# Substitutions in a minibinder against endoribonuclease YbeY

The binder covers a surface of bacterial YbeY made of an exposed strand, flanked by an arginine-bearing helix and loop on one side and a histidine-bearing helix on the other. All structures and outcomes here are model predictions, unverified by measurement.

Target sequence: MMRVLIRSESHYKFDKKLITRAVSQKLLKHIKRSAEVSLSIVGNRKMQALNKTYRDRDYPTDVLSFPLSESADPKIAFVDLPDNVLRLGDIVISYPLAIQLAKDKNLLVDDAIIQLALHGLDHLLGIHHPE

Starting binder, 83 residues: MVRRFRYRGAEILLREIPDGYSLKLRMEADEDFSYAKNREEARRIAREVLRELLPDEAEIAEERFVEADDGLYLFLLLKRRNQ

Modelled complex:
Amino acid sequence: MMRVLIRSESHYKFDKKLITRAVSQKLLKHIKRSAEVSLSIVGNRKMQALNKTYRDRDYPTDVLSFPLSESADPKIAFVDLPDNVLRLGDIVISYPLAIQLAKDKNLLVDDAIIQLALHGLDHLLGIHHPE
Amino acid sequence: MVRRFRYRGAEILLREIPDGYSLKLRMEADEDFSYAKNREEARRIAREVLRELLPDEAEIAEERFVEADDGLYLFLLLKRRNQ
């Protein structure tokens, strides 16, 4: 089955069930086995630190994806895993920038978070985004 | 010391640090960009760069991919081999 693990910093407010439902539906559409994805909702200081560390950009961005991809070590295979769960990785979303997206697009905050989460999930799934 | 250059369509930043090196590689996304396919290509490019610039000097201690709208980023933390 699909597992969506949501972690949030501090006292950010959003509908966890609504977000979980949207992400799970997209996973079910693309994956026919049990899968897991983590969603981290963070502030701009943490997002900026991640962006600087990994992308060499000293400013926050709205979403980053961190795949738990195949190891470069050929000895590690993900076939025959005991629980048979495909672990995709982590999607990190800036809550302040999700608020800004909601304002800019006249969306509810939950819908803005969902839009960013689904976009980040497309990266983990390897789906091309022409826009 | 910091080296910044392009190689085989990737932008590369190679930085010397106290315990070794860090390599950051960026592949810019275009209309036909596949994140899954380009993870393999990024690894291949990075290994070629290491072979050319740091032959037998370092080994990979950490590998991390980051995926964003503008492309695919590969981060390598490299430790010096004990000579």

The binder's fourth strand pairs with the target backbone at S65. Each variant derives from the best design so far, called the parent sequence, and substitutions always refer to the binder.

(1) E63F+E67S+A68Y alters the fourth strand, where E63 has no steady contact, E67 meets target S65, P67 and H123, and A68 touches target R55. The mutations are predicted to leave affinity about unchanged and are not kept. F63 reaches target A72 and Y68 adds target T61 and L64, while S67 keeps the backbone pairing but loses target P67. Gains and losses may cancel.

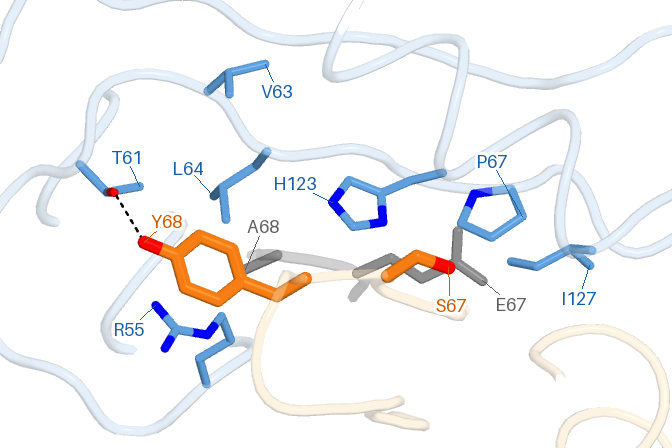
E67S+A68Y, with old side chains gray, new ones orange, and target residues including R55, T61 and H123 blue. In every panel, a dashed line is a polar contact in that particular model; a bond that most other predictions lack is treated as absent in the text.

(2) K24F+V66N+F75V replaces K24, which bonds to target K52, T53 and D56, along with V66 and F75, which both lie against target Y54. Predicted binding strength is far lower than for the parent sequence. No reliable complex emerges, possibly because a salt bridge and nonpolar packing are removed together.

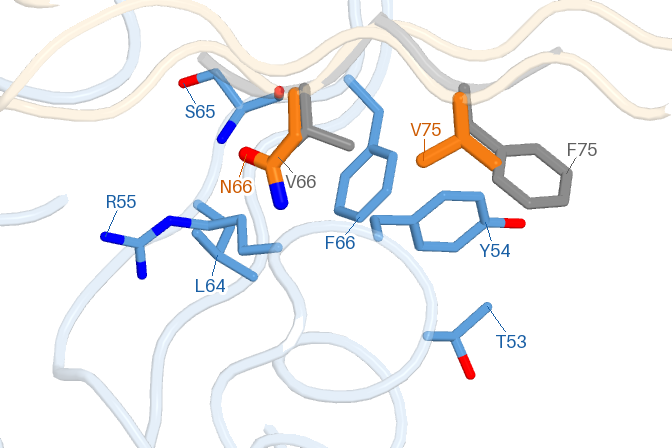
V66N+F75V overlaid on the parent pose, near target Y54, L64 and F66.

(3) R39E+E63P+R81V changes R39, a helix residue bonded to the backbone of target H123 and L124, and two residues without steady contacts. Computed binding is much weaker. The binder cannot be placed with confidence; proline may disrupt the fourth strand, although its effect is not isolated.

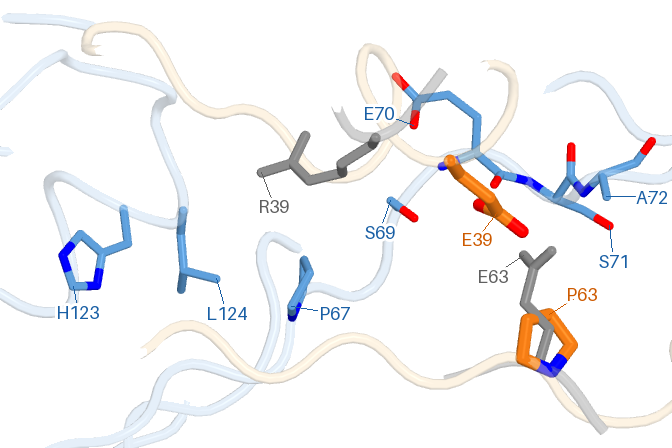
R39E+E63P overlaid on the parent pose, near target P67, A72 and H123.

(4) E63M+E67I+D69S removes three acids: the unengaged E63, E67 against target P67 and H123, and loop residue D69, hydrogen-bonded to target H119 and H123. The mutations greatly boost predicted affinity, and all are carried forward. I67 retains the strand pairing and packing and adds target I127, whereas binder M63 and S69 make only glancing contact. Isoleucine plausibly suits this largely nonpolar patch better than a carboxylate, though the credit may be shared.

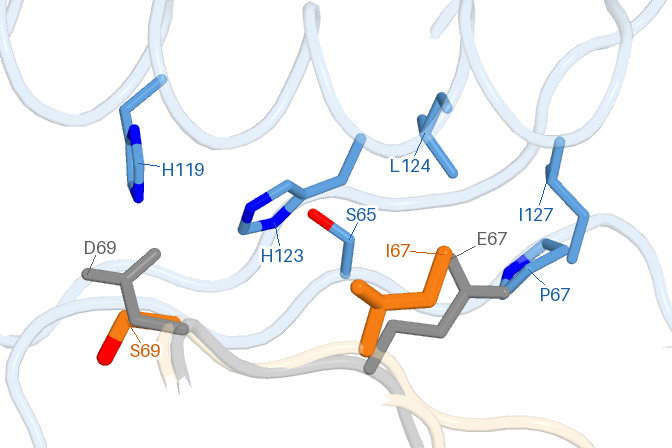
E67I+D69S beside target P67, H119, H123 and I127.

(5) V66H+I67Q+Y73E affects V66, against target Y54, L64 and F66; I67, against target P67, H123 and I127; and Y73, bonded to target R55 and R57. Modelled binding strength falls far below that of the parent sequence. No dependable pose results, perhaps because polar groups fit poorly in the packed centre of the interface.

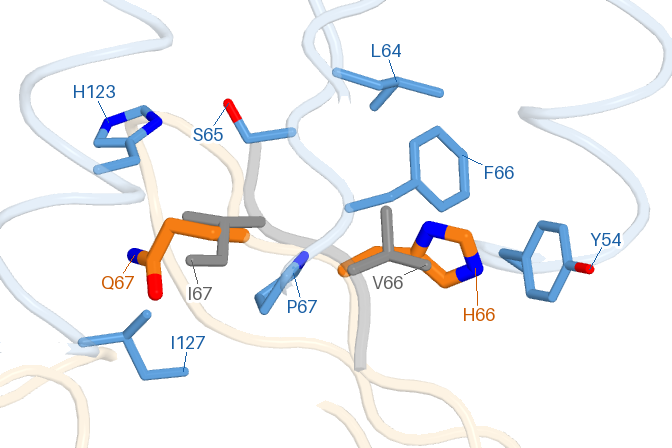
V66H+I67Q overlaid on the parent pose, near target Y54, F66 and I127.

(6) Y7I+S22E+V66A changes two strand residues without steady contacts and shortens V66, which touches target Y54, L64 and F66. Computed binding is tighter, and this becomes the parent sequence. A66 keeps both aromatic contacts, and binder A36 gains target P130. The smaller residue may let the binder settle differently, but the other substitutions could also contribute.

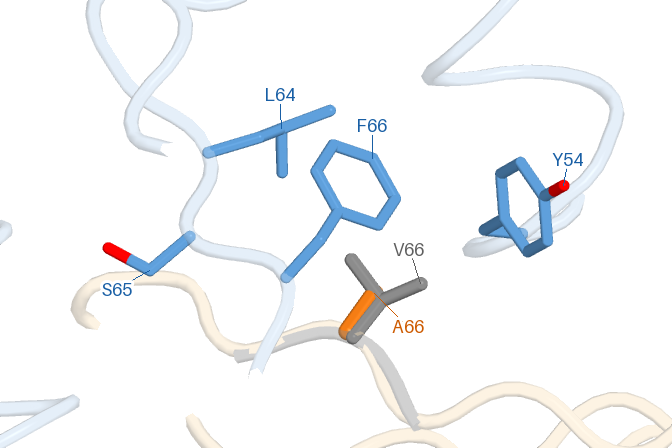
V66A beside target Y54, L64 and F66.

(7) Y35D+A66S+A68D replaces helix residue Y35, resting on target H123 and I127, and the alanines touching target Y54, F66 and R55. The mutations severely compromise predicted affinity. Placement becomes uncertain, probably reflecting the exchange of packing groups for small polar ones.

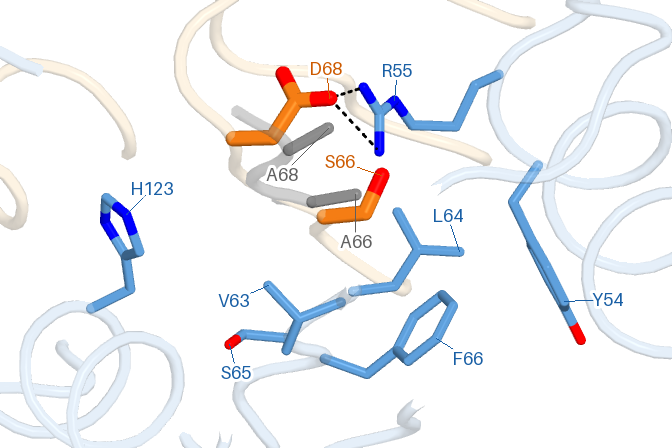
A66S+A68D beside target Y54, R55 and F66.

(8) Y35D+A66R+F75Y again removes the ring against target H123 and I127, and enlarges two residues contacting target Y54. Expected binding strength is much lower than for the parent sequence. The model finds no convincing arrangement. Arginine may crowd the paired strands, but Y35D, shared with the previous variant, could also be responsible.

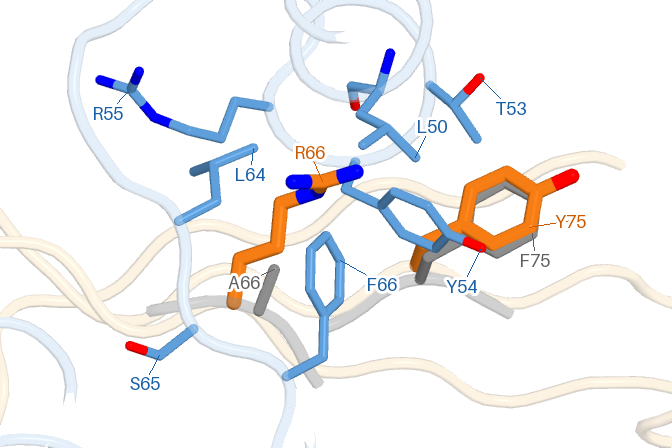
A66R+F75Y overlaid on the parent pose, near target Y54, R55 and F66.

(9) R39K+I67M+F75M exchanges R39 and I67, both now touching target I127, and F75, against target Y54. Computed binding is weaker. K39 forms a salt bridge with target E70 and M75 preserves its contact, but M67 trades target I127 for L124. Binder positions 35 and 39 also lose target I127, which may outweigh the new charge pair.

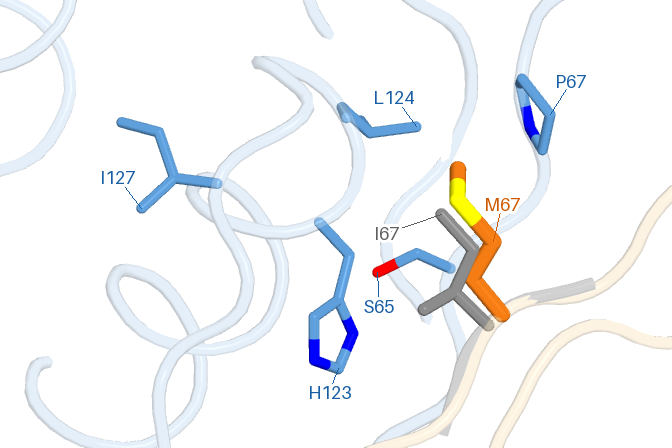
I67M beside target P67, H123, L124 and I127.

(10) R39A+D56G+A58V trims R39, against target I127, and changes binder D56 and A58, which lack steady contacts. The mutations raise predicted affinity and are carried forward. A39 only grazes target I127, and binder Y73 recovers a hydrogen bond to target R57 that was lost in variant 6. These contacts do not clearly explain the gain.

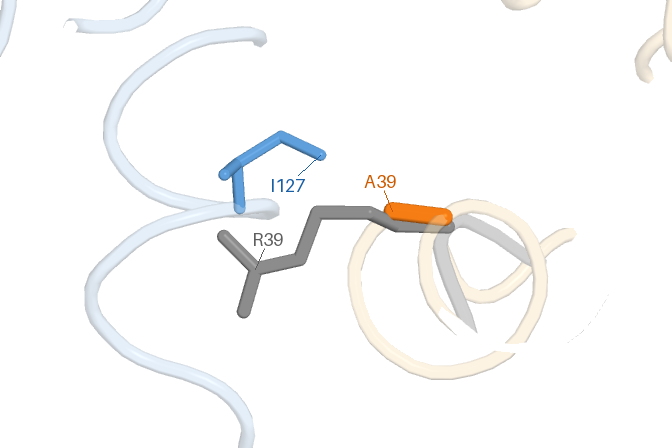
R39A beside target I127.

(11) M63P+A66R+I67V alters M63, whose backbone bonds to target S69, A66, against target Y54 and F66, and I67, paired with target S65. Predicted binding strength is far below that of the parent sequence. No trustworthy pose is found. Both M63P and A66R could disturb the strand, since proline lacks a backbone hydrogen-bond donor and arginine needs more room.

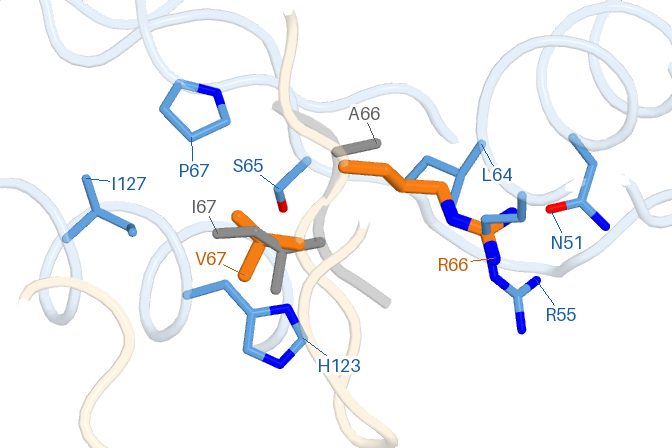
A66R+I67V overlaid on the parent pose, near target R55, S65 and P67.

(12) K24W+A66T+I67L replaces the third-strand lysine bonded to target K52, T53 and D56, and the residues lying against target F66 and P67. Computed binding is much weaker. L67 keeps the isoleucine's contacts, but T66 trades target Y54 for R55, and W24 merely brushes the surface. Salt bridges from binder positions 4, 15 and 24 to target D56 disappear, a likely part of the cost.

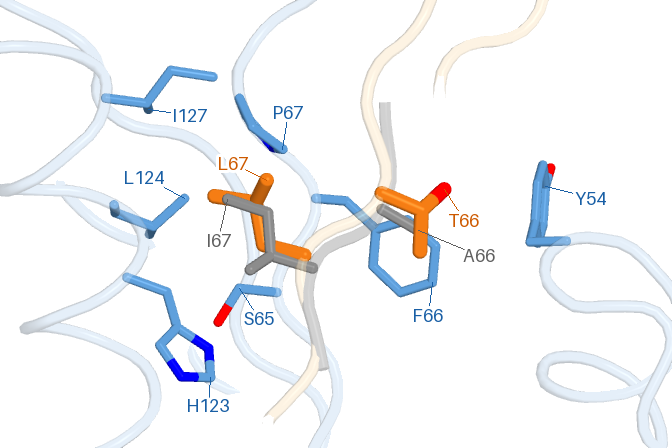
A66T+I67L beside target Y54, F66, P67 and H123.

(13) I67H+A68E+Y73W changes I67, on the patch around target P67, and A68 and Y73, which both touch target R55. The mutations sharply reduce predicted affinity. The bound arrangement is unresolved; histidine may suit the patch poorly, and tryptophan lacks the tyrosine hydroxyl available to target R57.

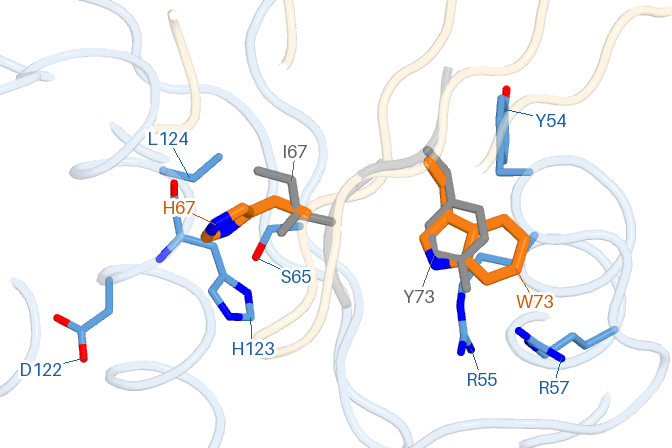
I67H+Y73W overlaid on the parent pose, near target R55, R57 and H123.

(14) R26G+R64N+F75L replaces R26, close to the like-charged target R57; R64, contacting target Y54, F66 and D90; and F75, against target Y54. Modelled binding strength is about level with the parent sequence, which is retained. L75 preserves its packing, while N64 loses the salt bridge to target D90. Relief of repulsion by G26 may offset that loss, or neither may matter much.

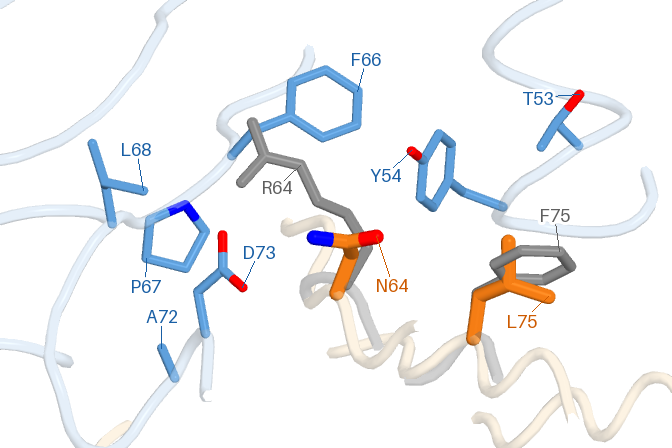
R64N+F75L beside target T53, Y54 and F66.

(15) R4A+R26D+R43H removes R4 and R43, salt-bridged to target D56 and E70 respectively, and reverses the charge near target R57. Computed binding is far weaker. D26 pairs with target R57, but A4 and H43 make no steady contact, and binder R15 loses target D56. One new bridge apparently cannot replace those lost.

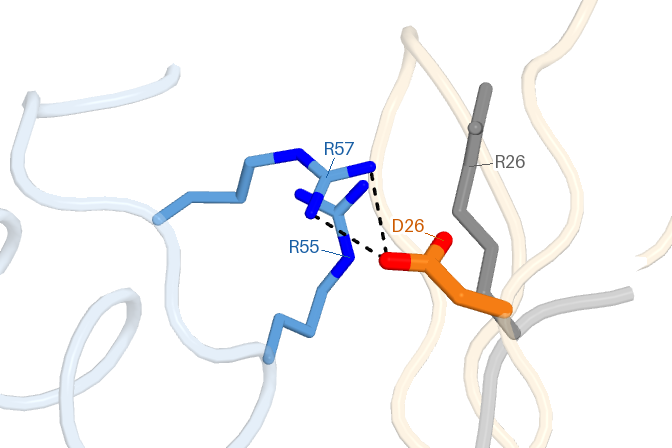
R26D beside target R55 and R57.

(16) L13M+F65R+D70N changes L13, which grazes target D56; F65, against target P67; and loop residue D70, salt-bridged to target R55 and R57. The mutations strongly compromise predicted affinity. No well-defined complex forms in the model, plausibly because aromatic packing and charge pairing are removed together.

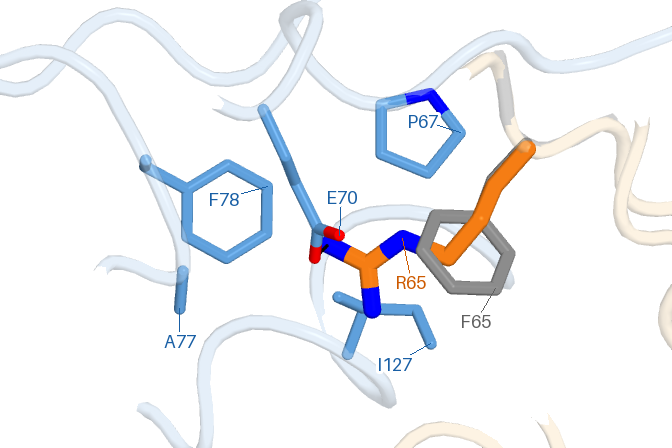
F65R beside target P67, E70 and F78.

(17) R26T+I67V+D70E removes the positive charge near target R57, shortens I67 beside target I127, and lengthens the acid bridging target R55 and R57. Predicted binding strength is lower than for the parent sequence. T26 has no steady contact, V67 no longer reaches target I127, and binder E70 pairs only with target R55. Side-chain length may therefore matter at either 67 or 70.

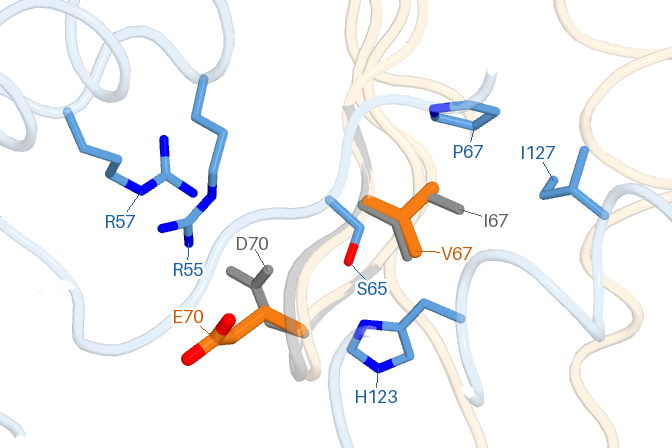
I67V+D70E beside target R55, R57, P67 and I127.

The best design is variant 10, which carries Y7I+S22E+R39A+D56G+A58V+E63M+V66A+E67I+D69S. It is predicted to bind far better than the start, with a confidently modelled interface.

Final sequence: MVRRFRIRGAEILLREIPDGYELKLRMEADEDFSYAKNAEEARRIAREVLRELLPGEVEIAEMRFAIASDGLYLFLLLKRRNQ

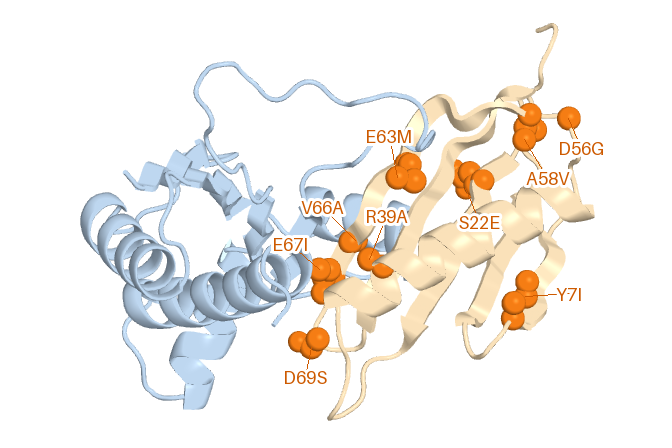
The final complex, with the target pale blue, the binder pale orange, and side chains differing from the start as orange spheres.

The predictions favor a binder strand that pairs with target S65 and presents closely fitting nonpolar side chains. These are isoleucine at 67 against target P67, H123 and I127, alanine at 66 against target Y54 and F66, and phenylalanine at 65 against target P67. Binder Y35 adds packing on target H123 and I127, while position 75 covers target Y54 with phenylalanine or possibly leucine.

Around this centre, the predictions favor complementary charges and hydrogen bonds: binder R4, R15 and K24 for target D56, binder R43 for target E70, and binder D70 and Y73 for target R55 and R57. Long side chains at binder positions 39 and 64 appear dispensable. The model disfavors variants with proline at 63, polar or bulky residues at 66, aspartate at 35, or even close substitutes for I67. Because substitutions come in groups, each of these single-position preferences remains an inference.